The binder covers an exposed strand edge of the bacterial small ribosomal subunit protein bS16, together with the loop leading into that strand, part of a neighbouring strand and one face of a helix.

Target sequence: MAVRLRLTRTGKKKQPQYRIVAADARTPRDGRFLEILGWYQPRQEPSSFSIDLAKAESWIAKGATPSERVAKLLELARAQAAE

Starting sequence of the 80-residue minibinder: PSAAEQLAAIIRLIEQLERMVEENASVQAFANVLAEALRRVRYANLSERQKRELKRELRKLGRQMQKKKGVVLVIIFPDQ

Computed backbone of the complex, before any changes:
Amino acid sequence: MAVRLRLTRTGKKKQPQYRIVAADARTPRDGRFLEILGWYQPRQEPSSFSIDLAKAESWIAKGATPSERVAKLLELARAQAAE
Amino acid sequence: PSAAEQLAAIIRLIEQLERMVEENASVQAFANVLAEALRRVRYANLSERQKRELKRELRKLGRQMQKKKGVVLVIIFPDQ
């Protein structure tokens, strides 16, 4: 089973929000997921996200692949956690 | 409402978020309240002192989340 770390849309048109999830790569992007890792609100100023970094790293250690967008969020979270 | 009144209201929402962390509220409930707080921020209209105060409160919230829940919270300010 190939696992991806990706964003799923949960917000309404006016307030788009995303969940950061671990999901089977075969499922539709906005379908079922294995675990919720966090949330992301890109369309606000300031924008914000949260992520359970330990869970995300655990999935990656088991072979999960983050999407390009999640990879960028992980870079920011890792940098902030190292402060 | 004035910029000062808006900031006071936002700070009260941040204090609610702090209590939600302590009470182990769901991720979705937390995200909804944070989204409302950030949506009500008219950041460009805040004085430099008010901007510093807001950043201080949000950094405190982020430290609390990491300590209590092991979750990294990142806020991306437009003037960074």
């Amino acid at each position: 089973m190939a696992v991806r770390l990706r964003l799923t849309r949960t917000g309404k048109k006016k307030q788009p929000q995303y969940r950061i999830v671990a999901a089977d790569a075969r499922t539709p992007r906005d379908g079922r997921f294995l675990e919720i890792l966090g949330w992301y609100q890109p369309r606000q100023e300031p924008s914000s996200f949260s992520i359970d970094l330990a869970k995300a790293e655990s999935w990656i250690a088991k072979g999960a692949t983050p999407s390009e967008r999640v990879a960028k969020l992980l870079e920011l979270a890792r940098a902030q956690a190292a402060e | 409402p004035s910029a000062a009144e808006q900031l006071a209201a936002i700070i009260r929402l941040i204090e609610q978020l702090e209590r939600m962390v302590e009470e182990n509220a769901s991720v979705q409930a937390f995200a909804n309240v944070l989204a409302e707080a950030l949506r009500r921020v008219r950041y460009a209209n805040l004085s430099e002192r008010q901007k510093r105060e807001l950043k201080r409160e949000l950094r405190k919230l982020g430290r609390q989340m990491q300590k209590k829940k092991g979750v990294v919270l990142v806020i991306i300010f437009p003037d960074q």

All structures and binding outcomes described here are computed predictions, not measurements.

In the starting design, binder Val72, Val74 and Ile76 extend the target's sheet through backbone hydrogen bonds with Ile51, Phe49 and Ser47, respectively. The binder's second helix lies over target Trp39 and Pro46, and its third helix approaches the target's C-terminus. Each trial modifies the running best, initially this design, and substitutions are carried forward only where stated.

In trial 1, the binder bearing glycine 70 to lysine and valine 71 to tryptophan is predicted to engage the target less tightly than the running best does. Both lie in the loop before the binder's strand. Lys70 only grazes target Asp52, whereas Trp71 extends the valine's packing on target Ser50 and Asp52 to Leu37, Gly38, Trp39 and Ile51. Binder Phe30 and Leu34 lose target Trp39, so the indole may displace the second helix.

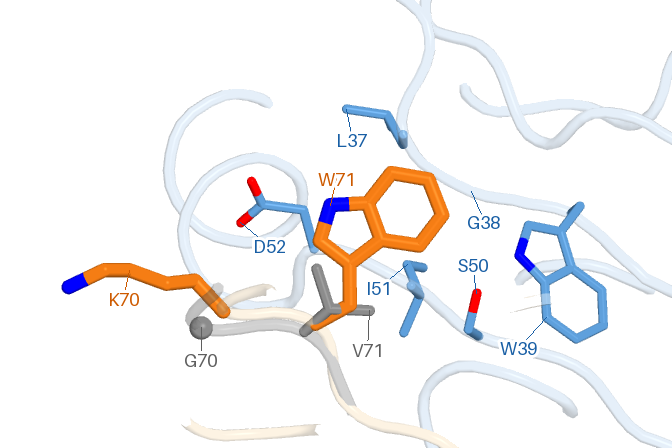
Valine 71 to tryptophan and glycine 70 to lysine, with old side chains in gray, new ones in orange, and target residues including Trp39, Ser50 and Asp52 in blue. Each close-up shows one of several predicted models, with close polar atoms joined by dashes; the text counts only contacts that most of the models share.

Under the trial 2 variant, asparagine 32 to leucine with proline 78 to isoleucine, interaction with the target is predicted to be favoured. Position 32, in the second helix, makes only marginal contact in either form. Beyond the strand, Ile78 gives up the proline's packing on target Pro46 but stays against Glu45 and adds a backbone hydrogen bond to it, plausibly because isoleucine has the amide hydrogen that proline lacks. Binder Gln28 takes over from Phe30 and Leu34 on target Trp39, while binder Ala35 and Arg39 settle on target Pro46. Both substitutions are carried forward, their separate contributions unresolved.

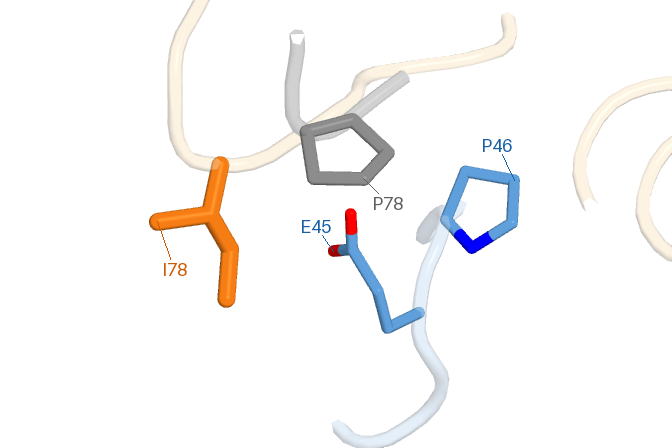
Proline 78 to isoleucine, with target Glu45 and Pro46.

Assuming the binder acquires alanine 35 to tryptophan and isoleucine 76 to histidine (trial 3), the complex is expected to be far less stable. Ala35 rests on target Pro46, and Ile76 on target Phe49. The variant cannot be placed reliably, so crowding by the indole and weaker hydrophobic packing by histidine remain conjectures.

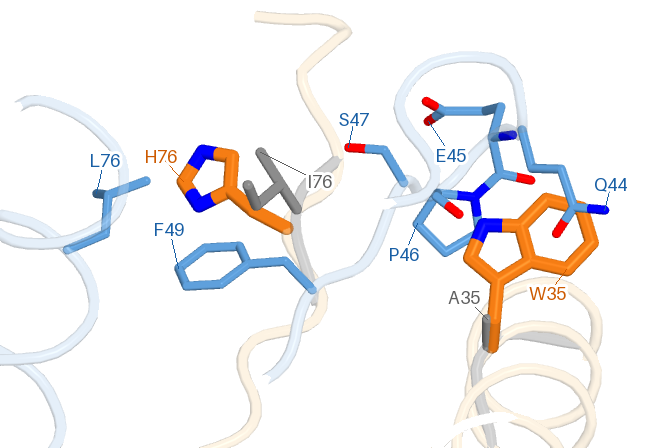
Isoleucine 76 to histidine and alanine 35 to tryptophan, superposed on the earlier pose, with target Pro46, Ser47 and Phe49.

In trial 4, the binder bearing phenylalanine 77 to leucine is predicted to engage the target less tightly. Either residue at this loop position packs against target Pro46, but neighbouring binder Ile78 loses its packing on target Glu45. An aromatic face probably suits the proline ring better than a branched aliphatic chain does.

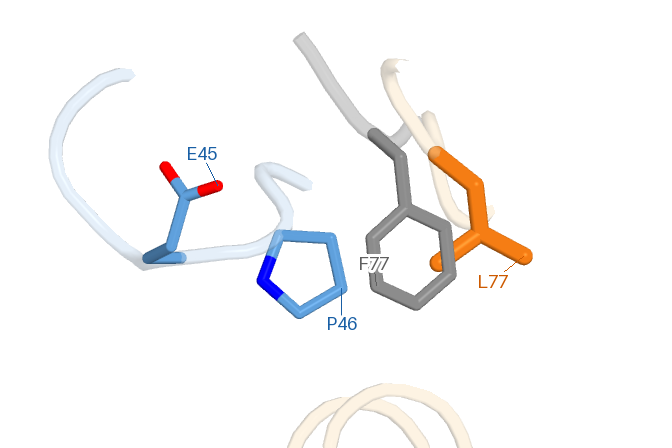
Phenylalanine 77 to leucine, with target Glu45 and Pro46.

Under alanine 35 to methionine (trial 5), the modelled interaction is strongly disfavoured. Methionine retains target Pro46 and also reaches Ser48, so lost contacts do not explain the result. The longer side chain may fit poorly where the second helix closely approaches the target loop.

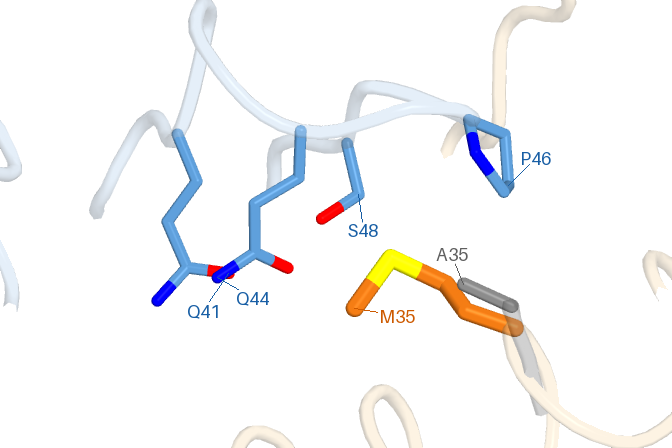
Alanine 35 to methionine, with target Gln41, Gln44, Pro46 and Ser48.

If the binder acquires valine 72 to leucine and isoleucine 75 to threonine (trial 6), the complex is expected to be much less stable. Both strand positions keep their main target partners: Ile51, Leu53 and Ala77 for residue 72, and Pro46 for residue 75. However, Leu72 lacks the valine's packing on target Gln80, and binder Arg39 and Ile78 lose packing on the target loop. New hydrogen bonds to target Ser50 and Glu45 apparently do not compensate.

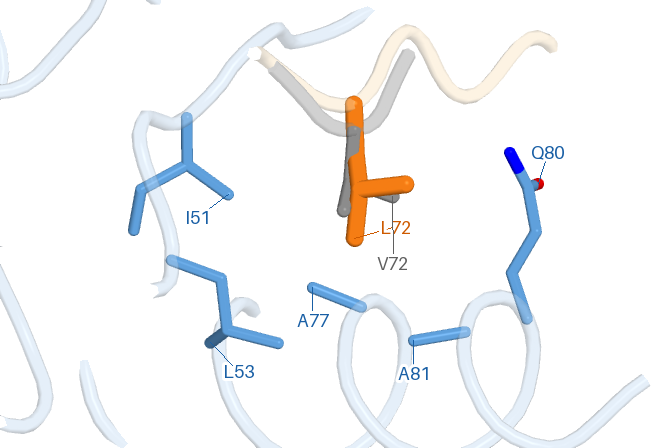
Valine 72 to leucine, with target Ile51, Leu53, Ala77 and Gln80.

In trial 7, the binder bearing glycine 70 to histidine and phenylalanine 77 to lysine is predicted to engage the target far less tightly. His70, like glycine, merely brushes target Asp52. Lys77 finds no lasting partner, and target Pro46 loses both the phenyl ring and binder Arg39. Uncovering the proline is the likelier cause, although binder Ile78 moves onto it.

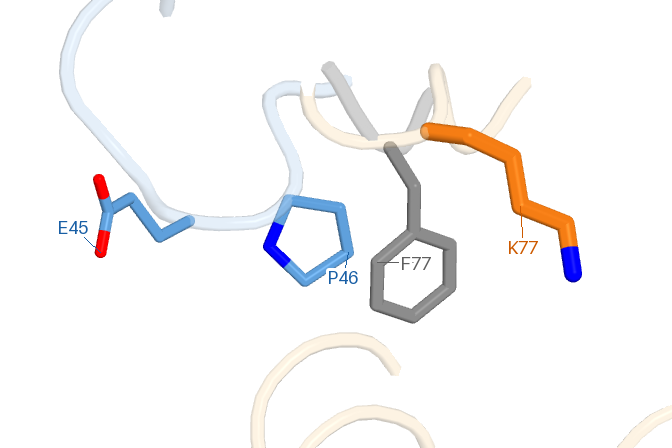
Phenylalanine 77 to lysine, with target Glu45 and Pro46.

Under glutamine 28 to methionine with phenylalanine 77 to tryptophan (trial 8), the predicted interaction is essentially unaffected. In the second helix, Met28 stays on target Trp39 but forfeits the glutamine's hydrogen bond to Gln17. Trp77 covers target Glu45 as well as Pro46, while binder Arg39 and Ile78 lose packing there. Gains and losses may cancel.

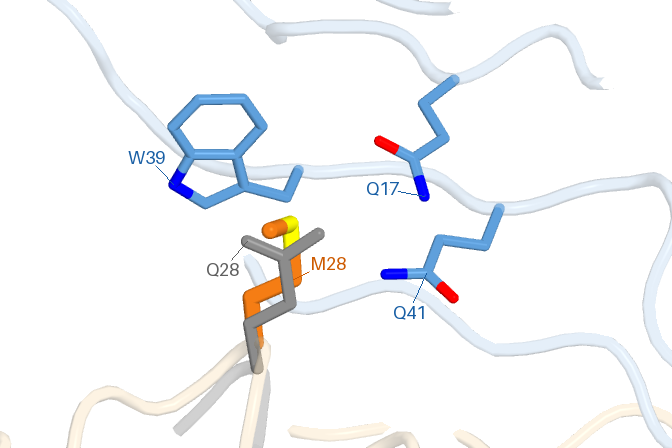
Glutamine 28 to methionine, with target Gln17, Trp39 and Gln41.

Assuming the binder acquires valine 74 to tryptophan and isoleucine 75 to histidine (trial 9), the modelled complex is far less stable. Both strand residues keep their contacts, with Trp74 adding target Leu76 and His75 adding target Ser48. Yet binder Ile76 comes off target Phe49, and binder Arg39 and Ile78 lose packing on the target loop, suggesting that the added bulk disturbs the strand's seating.

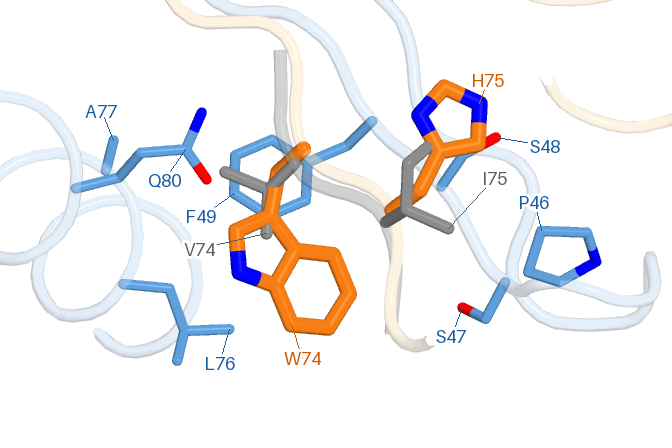
Valine 74 to tryptophan and isoleucine 75 to histidine, with target Pro46, Ser48, Phe49 and Leu76.

In trial 10, the binder bearing alanine 35 to leucine and isoleucine 76 to lysine is predicted to engage the target much less tightly. Leu35 meets target Gln41 instead of Pro46. Lys76 preserves the backbone bond to target Ser47 but loses packing on Phe49. A displaced helix and a charge beside a hydrophobic patch could each contribute.

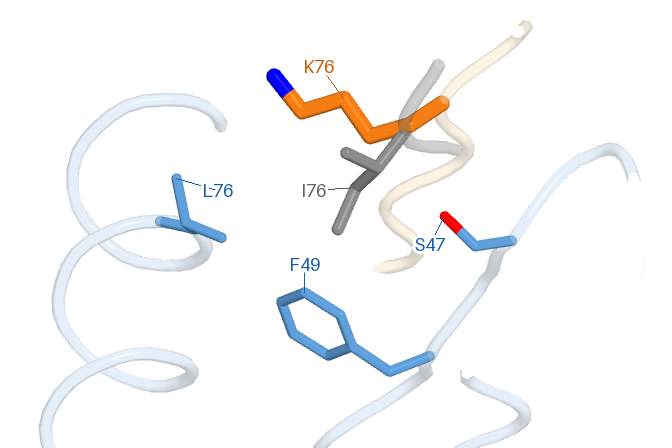
Isoleucine 76 to lysine, with target Ser47, Phe49 and Leu76.

Under glycine 62 to arginine (trial 11), interaction is predicted to be favoured. Glycine at this position in the third helix has no persistent target contact, whereas arginine is long enough to pack against target Gln80. Binder Val72 leaves that glutamine and gains a backbone hydrogen bond to target Ser50. Replacing a flexible glycine may also steady the helix. Arg62 is carried forward.

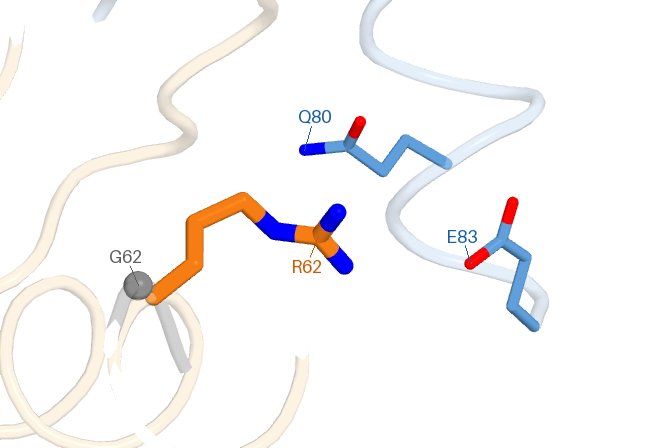
Glycine 62 to arginine, with target Gln80 and Glu83.

If the binder acquires glutamine 28 to arginine (trial 12), the complex is expected to be about as stable as before. Both side chains lie against target Trp39, and no other contact changes. This site appears to accept a long side chain with or without a positive charge.

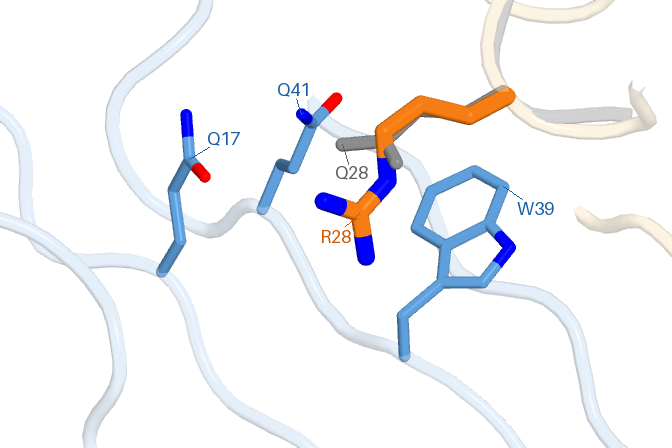
Glutamine 28 to arginine, with target Gln17, Trp39 and Gln41.

In trial 13, the binder bearing leucine 32 to isoleucine and alanine 35 to leucine is predicted to engage the target far less tightly. Residue 32 loses its faint contact with target Gln41 and Gln44, which Leu35 now meets in place of Pro46. Binder Leu34 replaces Gln28 on target Trp39, and binder Gln66 loses its hydrogen bond to target Gln80. Bulk at position 35 again seems to shift the helix.

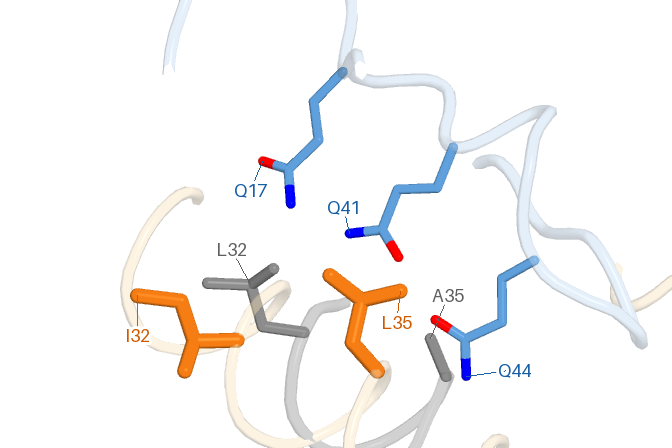
Alanine 35 to leucine and leucine 32 to isoleucine, with the old binder superposed on the new pose, beside target Gln17, Gln41 and Gln44.

Under isoleucine 75 to glycine with isoleucine 76 to glutamate (trial 14), the computed interaction is strongly disfavoured. Gly75 has no side chain to cover target Pro46. Glu76 keeps the backbone bond to target Ser47 but leaves Phe49 and Leu76 for Pro46. Lost hydrophobic packing and glycine's poor strand propensity probably both matter.

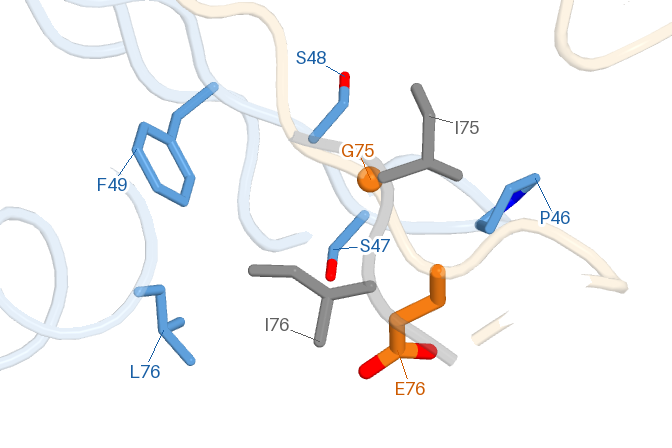
Isoleucine 76 to glutamate and isoleucine 75 to glycine, with target Pro46, Ser47, Phe49 and Leu76.

Assuming the binder acquires glutamine 28 to histidine and arginine 62 to tyrosine (trial 15), the complex is expected to be less stable. His28 retains target Trp39 and adds packing and a hydrogen bond with Gln41, but Tyr62 scarcely reaches the arginine's partner, target Gln80. Binder Val27 also loses target Trp39, and binder Ile76 loses target Leu76. These losses appear to outweigh the new bond.

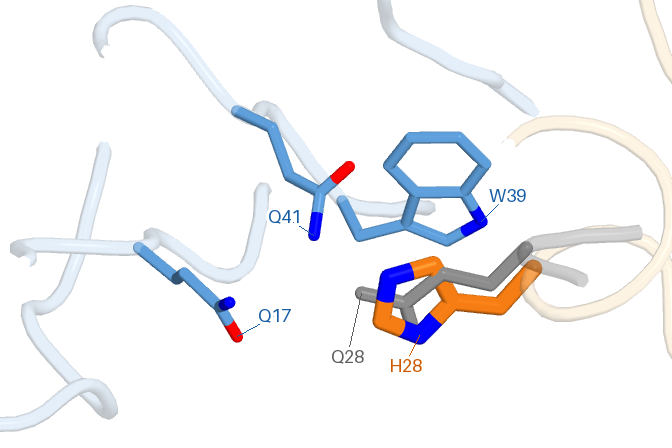
Glutamine 28 to histidine, with target Gln17, Trp39 and Gln41.

In trial 16, the binder bearing alanine 35 to tyrosine and valine 72 to phenylalanine is predicted to engage the target far less tightly. Large rings replace the compact side chains that meet target Pro46 (position 35) and target Leu53 and Ala77 (position 72). Crowding is plausible at either site, but the variant's placement is too uncertain to assign new contacts.

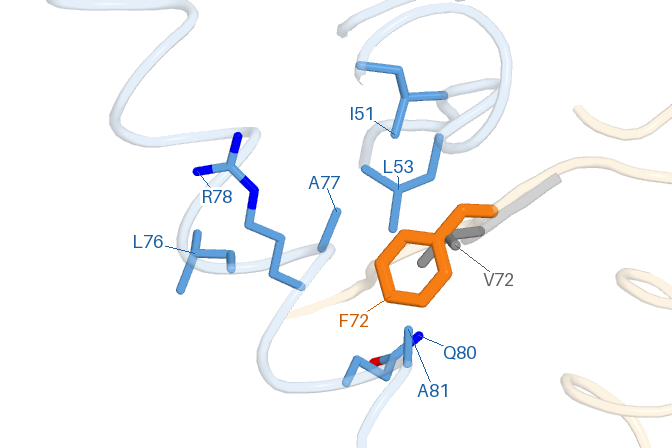
Valine 72 to phenylalanine, superposed on the earlier pose, with target Ile51, Leu53 and Ala77.

Under leucine 32 to asparagine with isoleucine 75 to histidine (trial 17), interaction is predicted to be favoured. The restored Asn32 forms a hydrogen bond with target Gln41, which leucine only skims, and His75 adds target Ser48 while keeping Pro46. Binder Gln28 also bonds to target Gln41, and binder Arg39 to the backbone of target Glu45, although binder Val27 and Arg62 lose their packing on the target. The polar contacts plausibly account for the gain. Histidine's acceptance here also points to Trp74 as the main liability in trial 9. Both substitutions are carried forward.

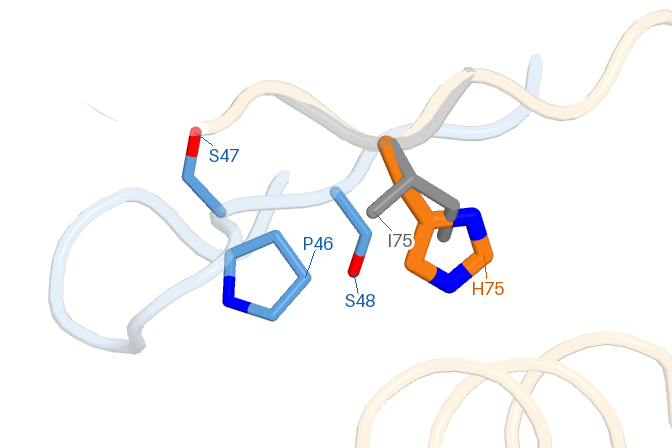
Isoleucine 75 to histidine, with target Pro46, Ser47 and Ser48.

If the binder acquires valine 74 to isoleucine and histidine 75 to threonine (trial 18), the modelled complex is less stable. Ile74 adds target Leu76 and Ala77 to the valine's contacts, but binder Ile76 loses target Phe49 and Leu76. Thr75 keeps target Pro46 without reaching Ser48, and binder Arg39 loses its bond to target Glu45. As in trial 9, a larger residue 74 may gain contacts at the expense of Ile76.

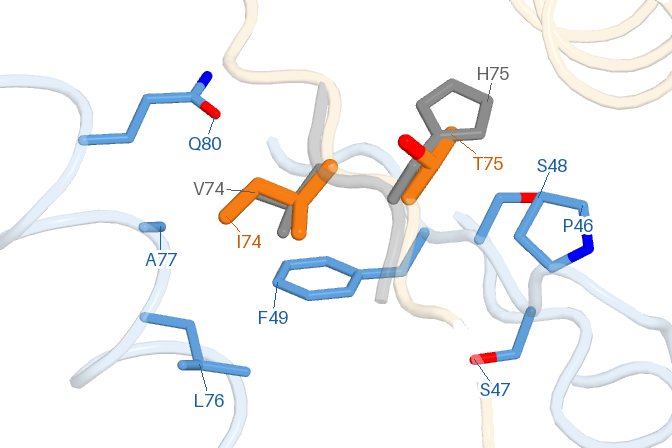
Valine 74 to isoleucine and histidine 75 to threonine, with target Pro46, Ser48, Phe49, Leu76 and Ala77.

The best design overall is that of trial 17, which is predicted to bind far better than the starting design. Its net substitutions are glycine 62 to arginine, isoleucine 75 to histidine and proline 78 to isoleucine.

Final sequence: PSAAEQLAAIIRLIEQLERMVEENASVQAFANVLAEALRRVRYANLSERQKRELKRELRKLRRQMQKKKGVVLVHIFIDQ

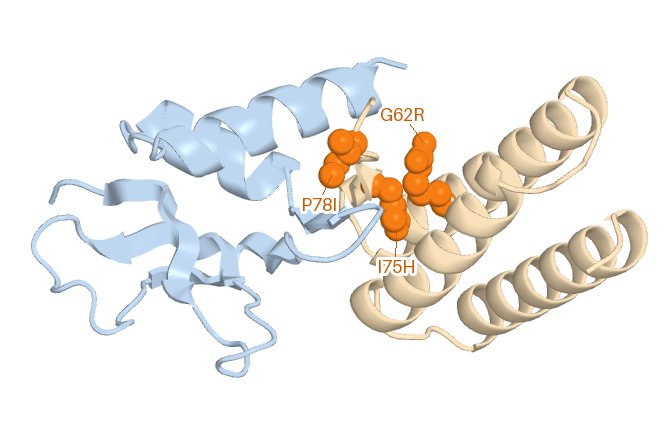
The final complex, with the target in pale blue, the binder in pale orange and side chains that differ from the start as orange spheres.

For this target, the predictions favour a binder strand paired with target Ser47, Phe49 and Ile51, carrying compact valines at 72 and 74 and a hydrophobic isoleucine at 76 against target Phe49 and Leu76. Around target Glu45 and Pro46, they favour alanine at binder position 35 and an aromatic ring at 77, along with His75 and a backbone hydrogen bond from residue 78, each of which arrives in a paired substitution. Binder Ala31, Leu73 and a long side chain at 28 cover target Trp39, while the amides of binder Gln28 and Asn32 suit target Gln41. Arginine is favoured over glycine at 62, although its target contact does not persist in the final model. The clearest thing to avoid is a larger residue at 35, followed by loss of the ring at 77. Added bulk at 71, 72 or 74, glycine or threonine at 75, and polar or charged residues at 76 are also disfavoured in the predictions, though only on the evidence of paired substitutions.